The target is a bacterial toxin of the VapC family, from a type II toxin-antitoxin system. Its binding site is a mostly helical surface where hydrophobic side chains lie among charged ones.

Target sequence: MRVLLDTHVALWWLKGDDRIPRQIRDIVAHPDTERFVSAATIWEIAIKSKLGKLPAAAAAVETMPACFTDIGFSMLDINAAHAKRAGSLPLHHRDPFDRMLVAQAAIESLTLISGDPVLSLYDVDTGWDAIR

The starting design is a 69-residue minibinder: NEENLSPNEISFEEFVRVAYYLAPIFGFDPSKVSEEKLREALRRAYEELGSEVVRVEAPRYIMKVLKAN

Predicted complex (target, then binder):
Amino acid sequence: MRVLLDTHVALWWLKGDDRIPRQIRDIVAHPDTERFVSAATIWEIAIKSKLGKLPAAAAAVETMPACFTDIGFSMLDINAAHAKRAGSLPLHHRDPFDRMLVAQAAIESLTLISGDPVLSLYDVDTGWDAIR
Amino acid sequence: NEENLSPNEISFEEFVRVAYYLAPIFGFDPSKVSEEKLREALRRAYEELGSEVVRVEAPRYIMKVLKAN
């Protein structure tokens, strides 16, 4: 399975946070799973740290992307096709970072791991729905 | 020595390095304990991780060490 974590799940993963359901954790941790974190997530973490909004983000900024890649995540770059798709998506979700993740997941055929029900309004596999 | 590991395996030195990256996220200050004591605790958690547990799970085992005290 090929998965893309949204920003909150990525930070929860670094914390070992139990808010990630066990079934989701088992999918992401499976040896055959390909695991991605987007450059969009890196960008969001850097911005949120600067704004003081995500305390875990400040600590991650100093060591990213290594804090993700050293534990087995691959970085997913943003390309022009991703940007075009993200800019064309309906504005169900106002956060441009989440729209970028949706676009990348659709184009790259990834399951987007997110607990945000608004993202299920897009035509993309979302993590909580994908386990059922 | 790192070049002998599969993509899913983590070396002890990598595990320690990740623990130092993650310590601030857990609110843990590594300067408040001796490096030797911290590495000893991390070695025990590393052994629980085992060769069958993928490196991606390292944060959970590190959390057990760093949140314990």

At the start, the binder's first helix lies against target L14, K15 and residues from A59 to I71, while its third helix meets target W13, L14, R25, A29, R35 and the stretch around I71. All structures here are computed, and every verdict on binding comes from a prediction, not a measurement. Each mutant is made from the best design so far, called the baseline, and compared with it.

The first mutant is L22→E, in the binder's first helix, where the leucine rests against target L14. When it is applied, contact with the target is predicted to weaken. The mutant has no reliable modelled placement, so its contacts cannot be read. A likely cause is the cost of stripping water from a carboxylate in a hydrophobic spot.

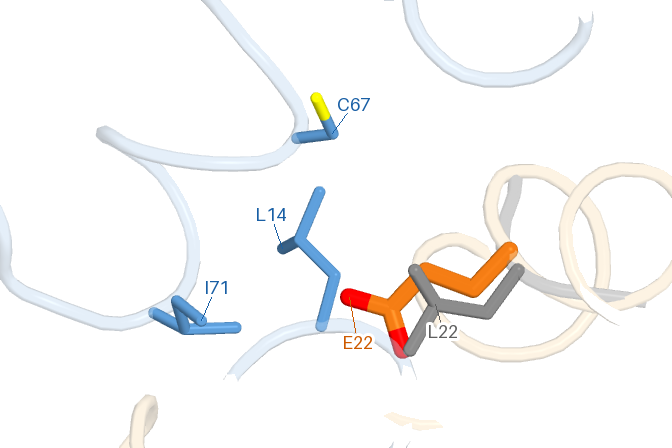
L22→E laid onto the earlier design's pose, with the old side chain gray, the new one orange, and target L14, C67 and I71 blue. These views use one predicted model apiece and draw its polar contacts as dashes; the text goes by what most predictions agree on, which may be fewer bonds.

V56→N changes a third-helix valine that touches target W13, A29, R35 and F73 and makes backbone hydrogen bonds with W13 and I71. Against the baseline, it is predicted to leave binding about unchanged. Asparagine keeps those bonds and adds another to the backbone of target A29, which may offset the packing it loses on W13 and F73.

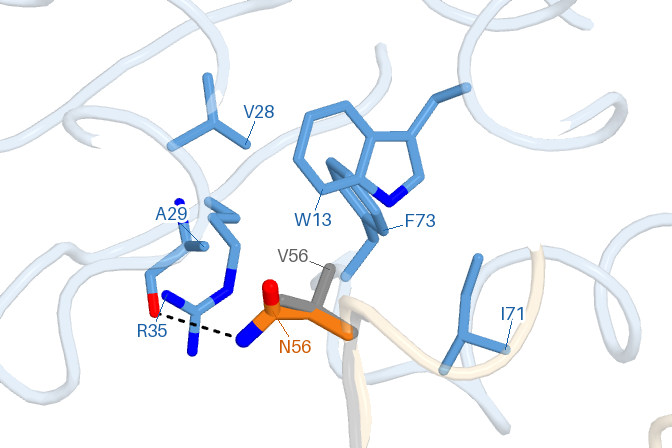
V56→N with target W13, V28, A29, R35, I71 and F73.

N8→L alters a binder loop residue that only grazes target P31 and R35. In the prediction, it makes for a similar binder. Leucine settles against target P31, and binder R17 gains a salt bridge to target D70, but apparently these additions count for little.

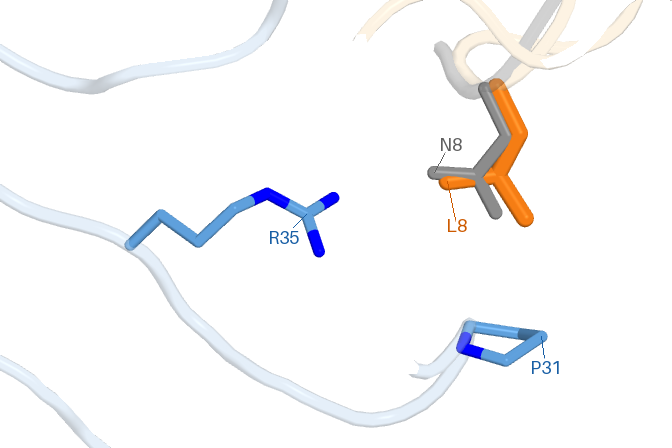
N8→L beside target P31 and R35.

R55→Q/V56→W changes neighbours in the third helix. Binder R55 hydrogen-bonds to the backbone of target D70 and leans on I71, while V56 sits among target W13, A29, R35 and F73. After the pair, the binder is expected to hold on more loosely than the baseline does. No dependable complex emerges. Tryptophan may be too large for the valine's space, though losing the arginine could also be responsible.

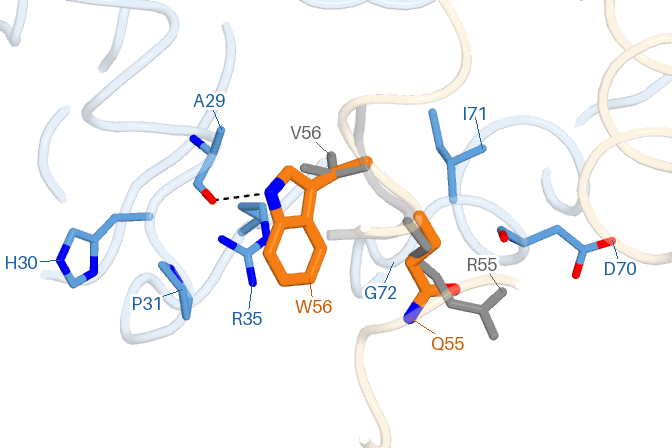
R55→Q/V56→W with target A29, H30, P31, R35, D70, I71 and G72.

E57→R reverses the charge of a third-helix residue that lies against target A29. For this binder, it is computed to be neutral. Arginine keeps that contact and pairs with target D26, while binder R60 reaches target D18 and the backbone of G16. Exposed salt bridges often gain little because water competes for the charges, which may be the case here.

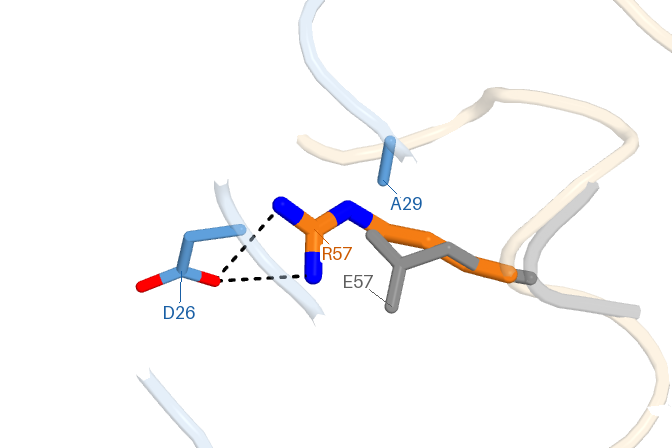
E57→R with target D26 and A29.

L22→S returns to the first-helix leucine beside target L14. With serine there, modelled contact with the target weakens, and the binder cannot be placed with confidence. Since a small neutral polar residue and a charged one both fare worse, the shared problem is probably the loss of leucine's hydrophobic bulk, whether at the interface or within the binder's own fold.

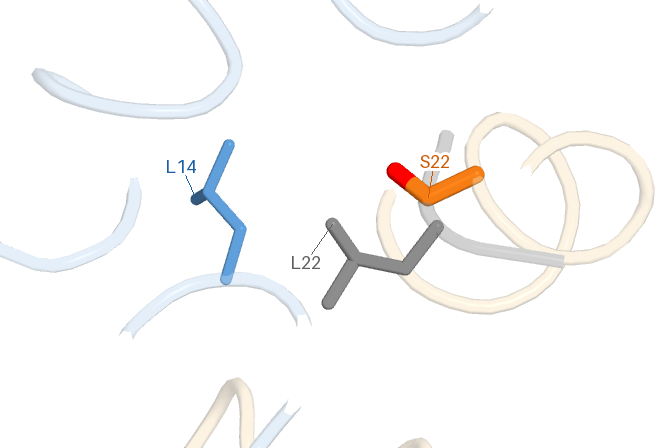
L22→S laid onto the earlier design's pose, with target L14.

Y21→K/S34→T replaces a first-helix tyrosine lying across target T63, A66, C67 and D70, along with a loop serine that has no lasting target contact. Against the baseline, still the starting design, the pair is predicted to give a better binder, and it becomes the new baseline. Lysine stays against target T63 and A66 and forms a salt bridge with D70, while binder T34 remains out of contact. A hydrocarbon stem with a positive tip plausibly suits this patch, although neither mutation is tested alone.

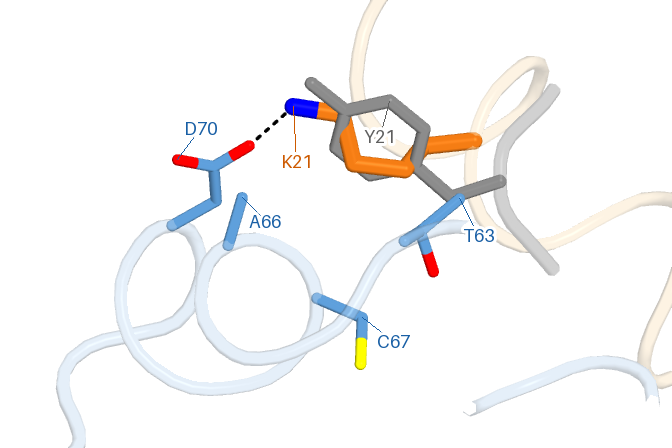
Y21→K with target T63, A66, C67 and D70.

N8→V removes the loop asparagine, which in this baseline hydrogen-bonds to the backbone of target P31. It makes for a worse predicted binder. Valine only brushes P31, and the salt bridge between binder E57 and target R25 disappears. These losses may explain the contrast with leucine, which was tried in a design where the asparagine had no such bond to lose.

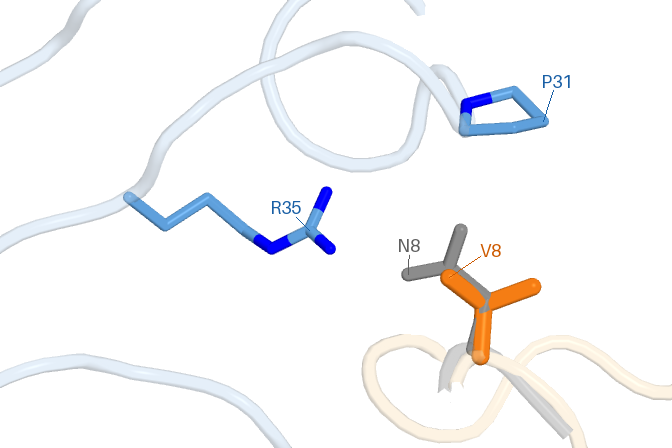
N8→V beside target P31 and R35.

P24→K changes a first-helix proline that scarcely reaches target A59. After this mutation, the binder is predicted to hold on far more tightly, and the mutant becomes the baseline. Lysine lies along target A59 and T63 and pairs with E62. Nearby, binder K21 gains target C67, binder L22 gains target L14, and binder I25 trades target L14 and K15 for a backbone hydrogen bond with A57. Binder N8 loses its hydrogen bond. Proline has no amide hydrogen to donate, so replacing it may help the helix seat itself, besides adding a useful charge.

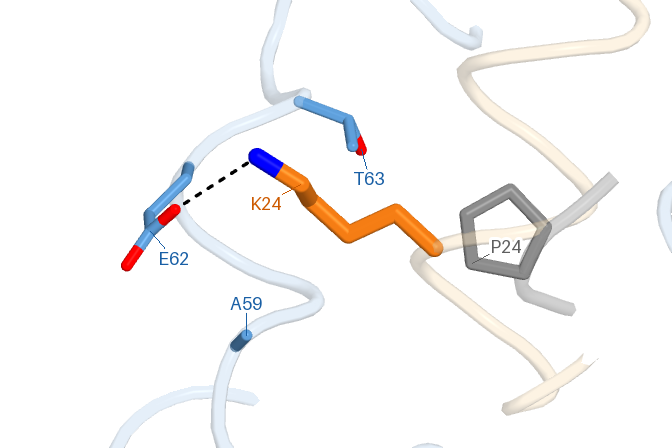
P24→K with target A59, E62 and T63.

V54→G/K67→E alters both ends of the third helix, where the valine skims target A29 and the lysine hydrogen-bonds to the backbone of target K15. Together they are predicted to be binding-neutral, so neither is kept. Glycine makes no stable contact, and glutamate forms a salt bridge with target K15. Some packing is gained elsewhere, but binder K24 loses its bridge to target E62, so gains and losses may cancel.

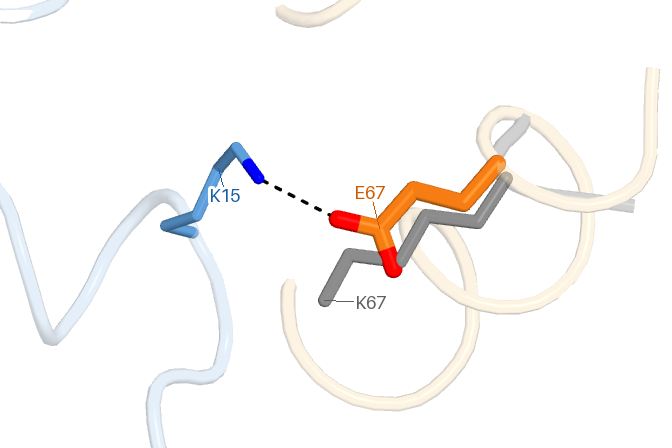
K67→E with target K15.

E57→Y puts an aromatic ring in place of the third-helix glutamate that touches target A29. When it is applied, computed contact with the target weakens greatly. Tyrosine keeps A29 and hydrogen-bonds to target D26, but binder V18 leaves target I71, and binder K21 leaves target T63 and A66. Arginine was tolerated here in the starting design, so lost negative charge is an incomplete explanation. The rigid ring may shift the binder at the first helix's expense.

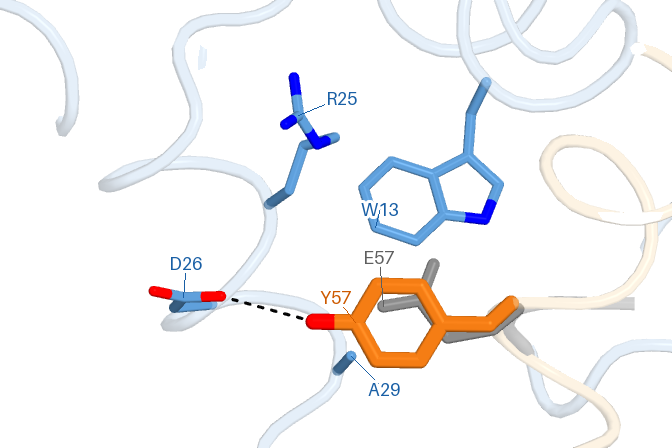
E57→Y with target W13, R25, D26 and A29.

F28→Y adds a hydroxyl to a binder loop residue with no persistent target contact. It is predicted to leave the binder better than the baseline, and it is carried forward. Tyrosine also stays off the target. Binder N8, V18 and L22 gain packing on target P31, D70 and C67 respectively, while binder K24 loses target E62 and T63, and binder V56 loses its backbone bond to target I71. The effect seems indirect, and these contacts do not clearly explain it.

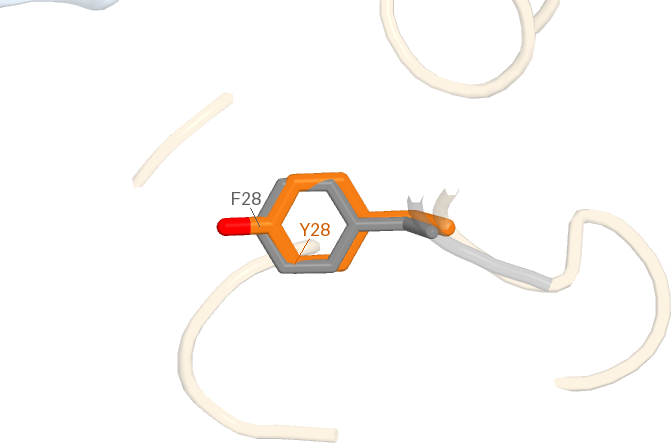
F28→Y, with no target residue close enough to be drawn.

N8→D places a negative charge on the loop residue that now rests on target P31. Against the target, it makes for an essentially unchanged binder in the prediction. Aspartate lightly touches target P31 and R35. Binder K24 recovers target E62 and T63 as binder V18, L22 and I25 give up some packing, perhaps an even trade.

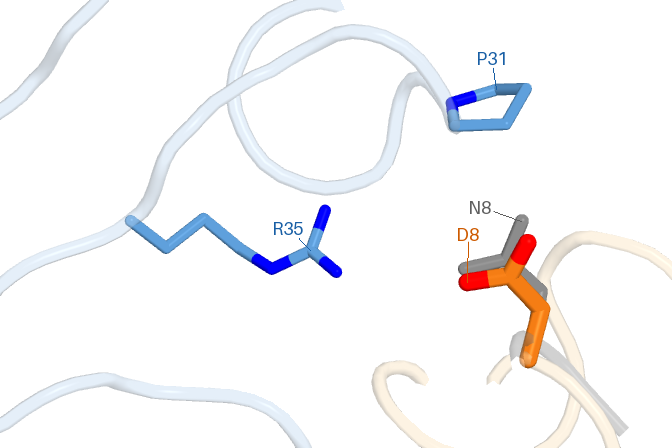
N8→D beside target P31 and R35.

R60→Q neutralizes a third-helix arginine that sits near another positive charge, target R25. Afterward, the binder is expected to hold on more loosely than the baseline does. Glutamine makes only glancing contact with target G16 and R25, and the contact changes that accompanied F28→Y reverse. Any relief from repulsion seems to be outweighed, possibly because the arginine helps position the binder.

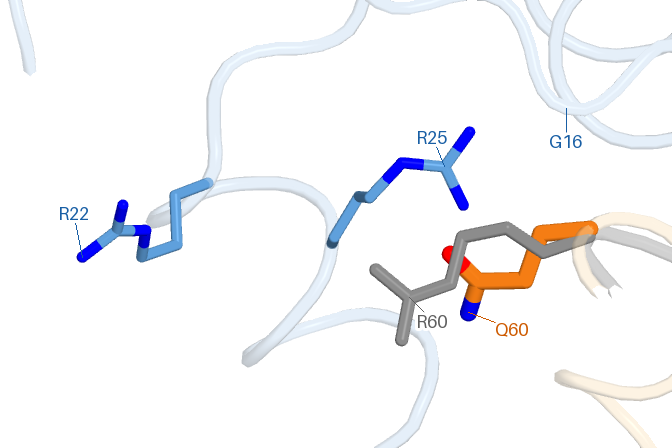
R60→Q with target G16, R22 and R25.

F26→W enlarges a first-helix ring that sits against target L14 and K15. For this binder, it is predicted to hinder binding. Tryptophan keeps those partners, reaches target L11, P55 and A56, and hydrogen-bonds to the backbone of L14. Meanwhile binder N8, V18 and L22 lose packing. The larger ring may fit at some cost that its added contacts do not reveal.

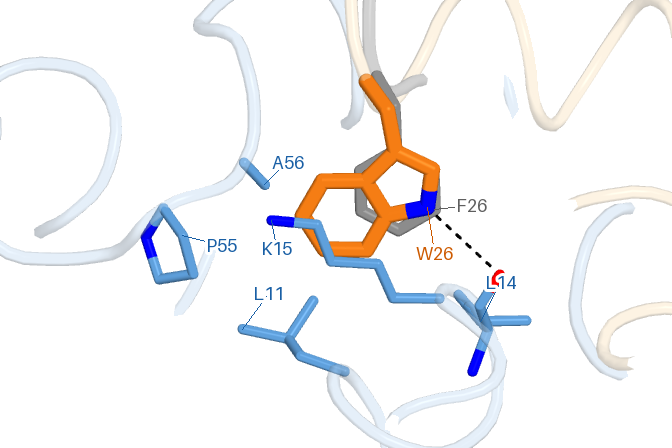
F26→W with target L11, L14, K15, P55 and A56.

F26→Y gives the same phenylalanine, beside target L14 and K15, a hydroxyl. With it, predicted contact with the target should persist about unchanged. Tyrosine keeps the ring's packing and hydrogen-bonds to the backbones of target L11 and K15. Binder N8, V18 and L22 lose the same packing as with tryptophan, so ring size or shape more likely separates the two outcomes. The baseline keeps phenylalanine.

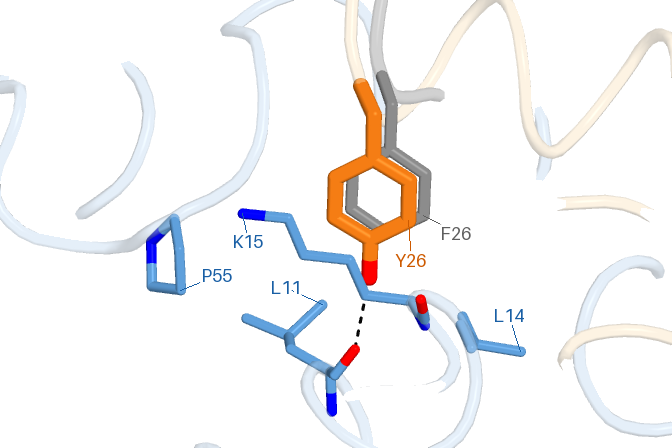
F26→Y with target L11, L14, K15 and P55.

F26→Q/R55→Y replaces both that ring and the third-helix arginine, which lies against target D70 and I71 and hydrogen-bonds to the D70 backbone. Against the baseline, the pair is predicted to leave a far poorer binder. No trustworthy binding arrangement is found. Disturbing both helices at once may remove too much support, but the blame cannot be divided between the mutations.

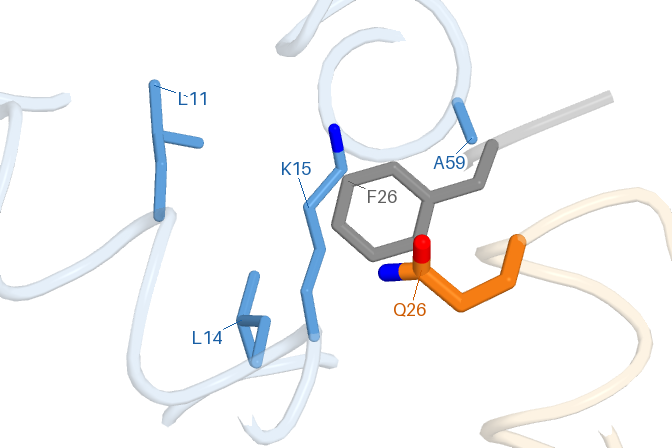
F26→Q with target L11, L14, K15 and A59.

The best design overall carries Y21→K/P24→K/F28→Y/S34→T. It is predicted to bind far better than the starting design, and its interface is modelled with confidence.

Final sequence: NEENLSPNEISFEEFVRVAYKLAKIFGYDPSKVTEEKLREALRRAYEELGSEVVRVEAPRYIMKVLKAN

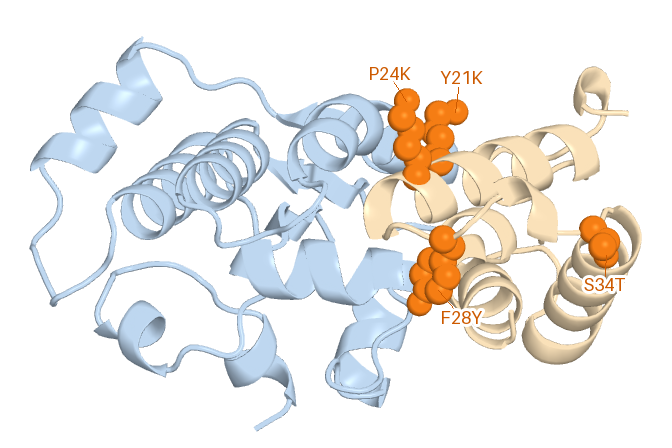
The final complex, with the target pale blue, the binder pale orange, and side chains that differ from the start as orange spheres.

For this target, the predictions favor a first helix that combines hydrophobic packing with long, positive side chains. Binder V18, L22, I25 and F26 cover the surface formed by target L14, M64, C67 and I71. Position 22 prefers leucine to the polar residues tried, and position 26 accepts phenylalanine or tyrosine. Lysines at binder positions 21 and 24 suit the helix bearing target D70 and E62. Replacing the proline at 24 gives the largest predicted gain, although its bridge to E62 does not persist in the final design. Away from the interface, tyrosine is favored at binder position 28.

On the third helix, the predictions favor keeping R55 against target D70 and I71, a compact residue at 56 beside target W13 and A29, glutamate at 57 (arginine was also tolerated), and arginine at 60 despite the like charge nearby. They argue against glutamate or serine at binder position 22, tryptophan at 26, tyrosine at 57, glutamine at 60 and valine at 8, and against the pairs R55→Q/V56→W and F26→Q/R55→Y. An added hydrogen bond or salt bridge often leaves predicted binding no better, so each new contact is best judged alongside what happens across the rest of the interface.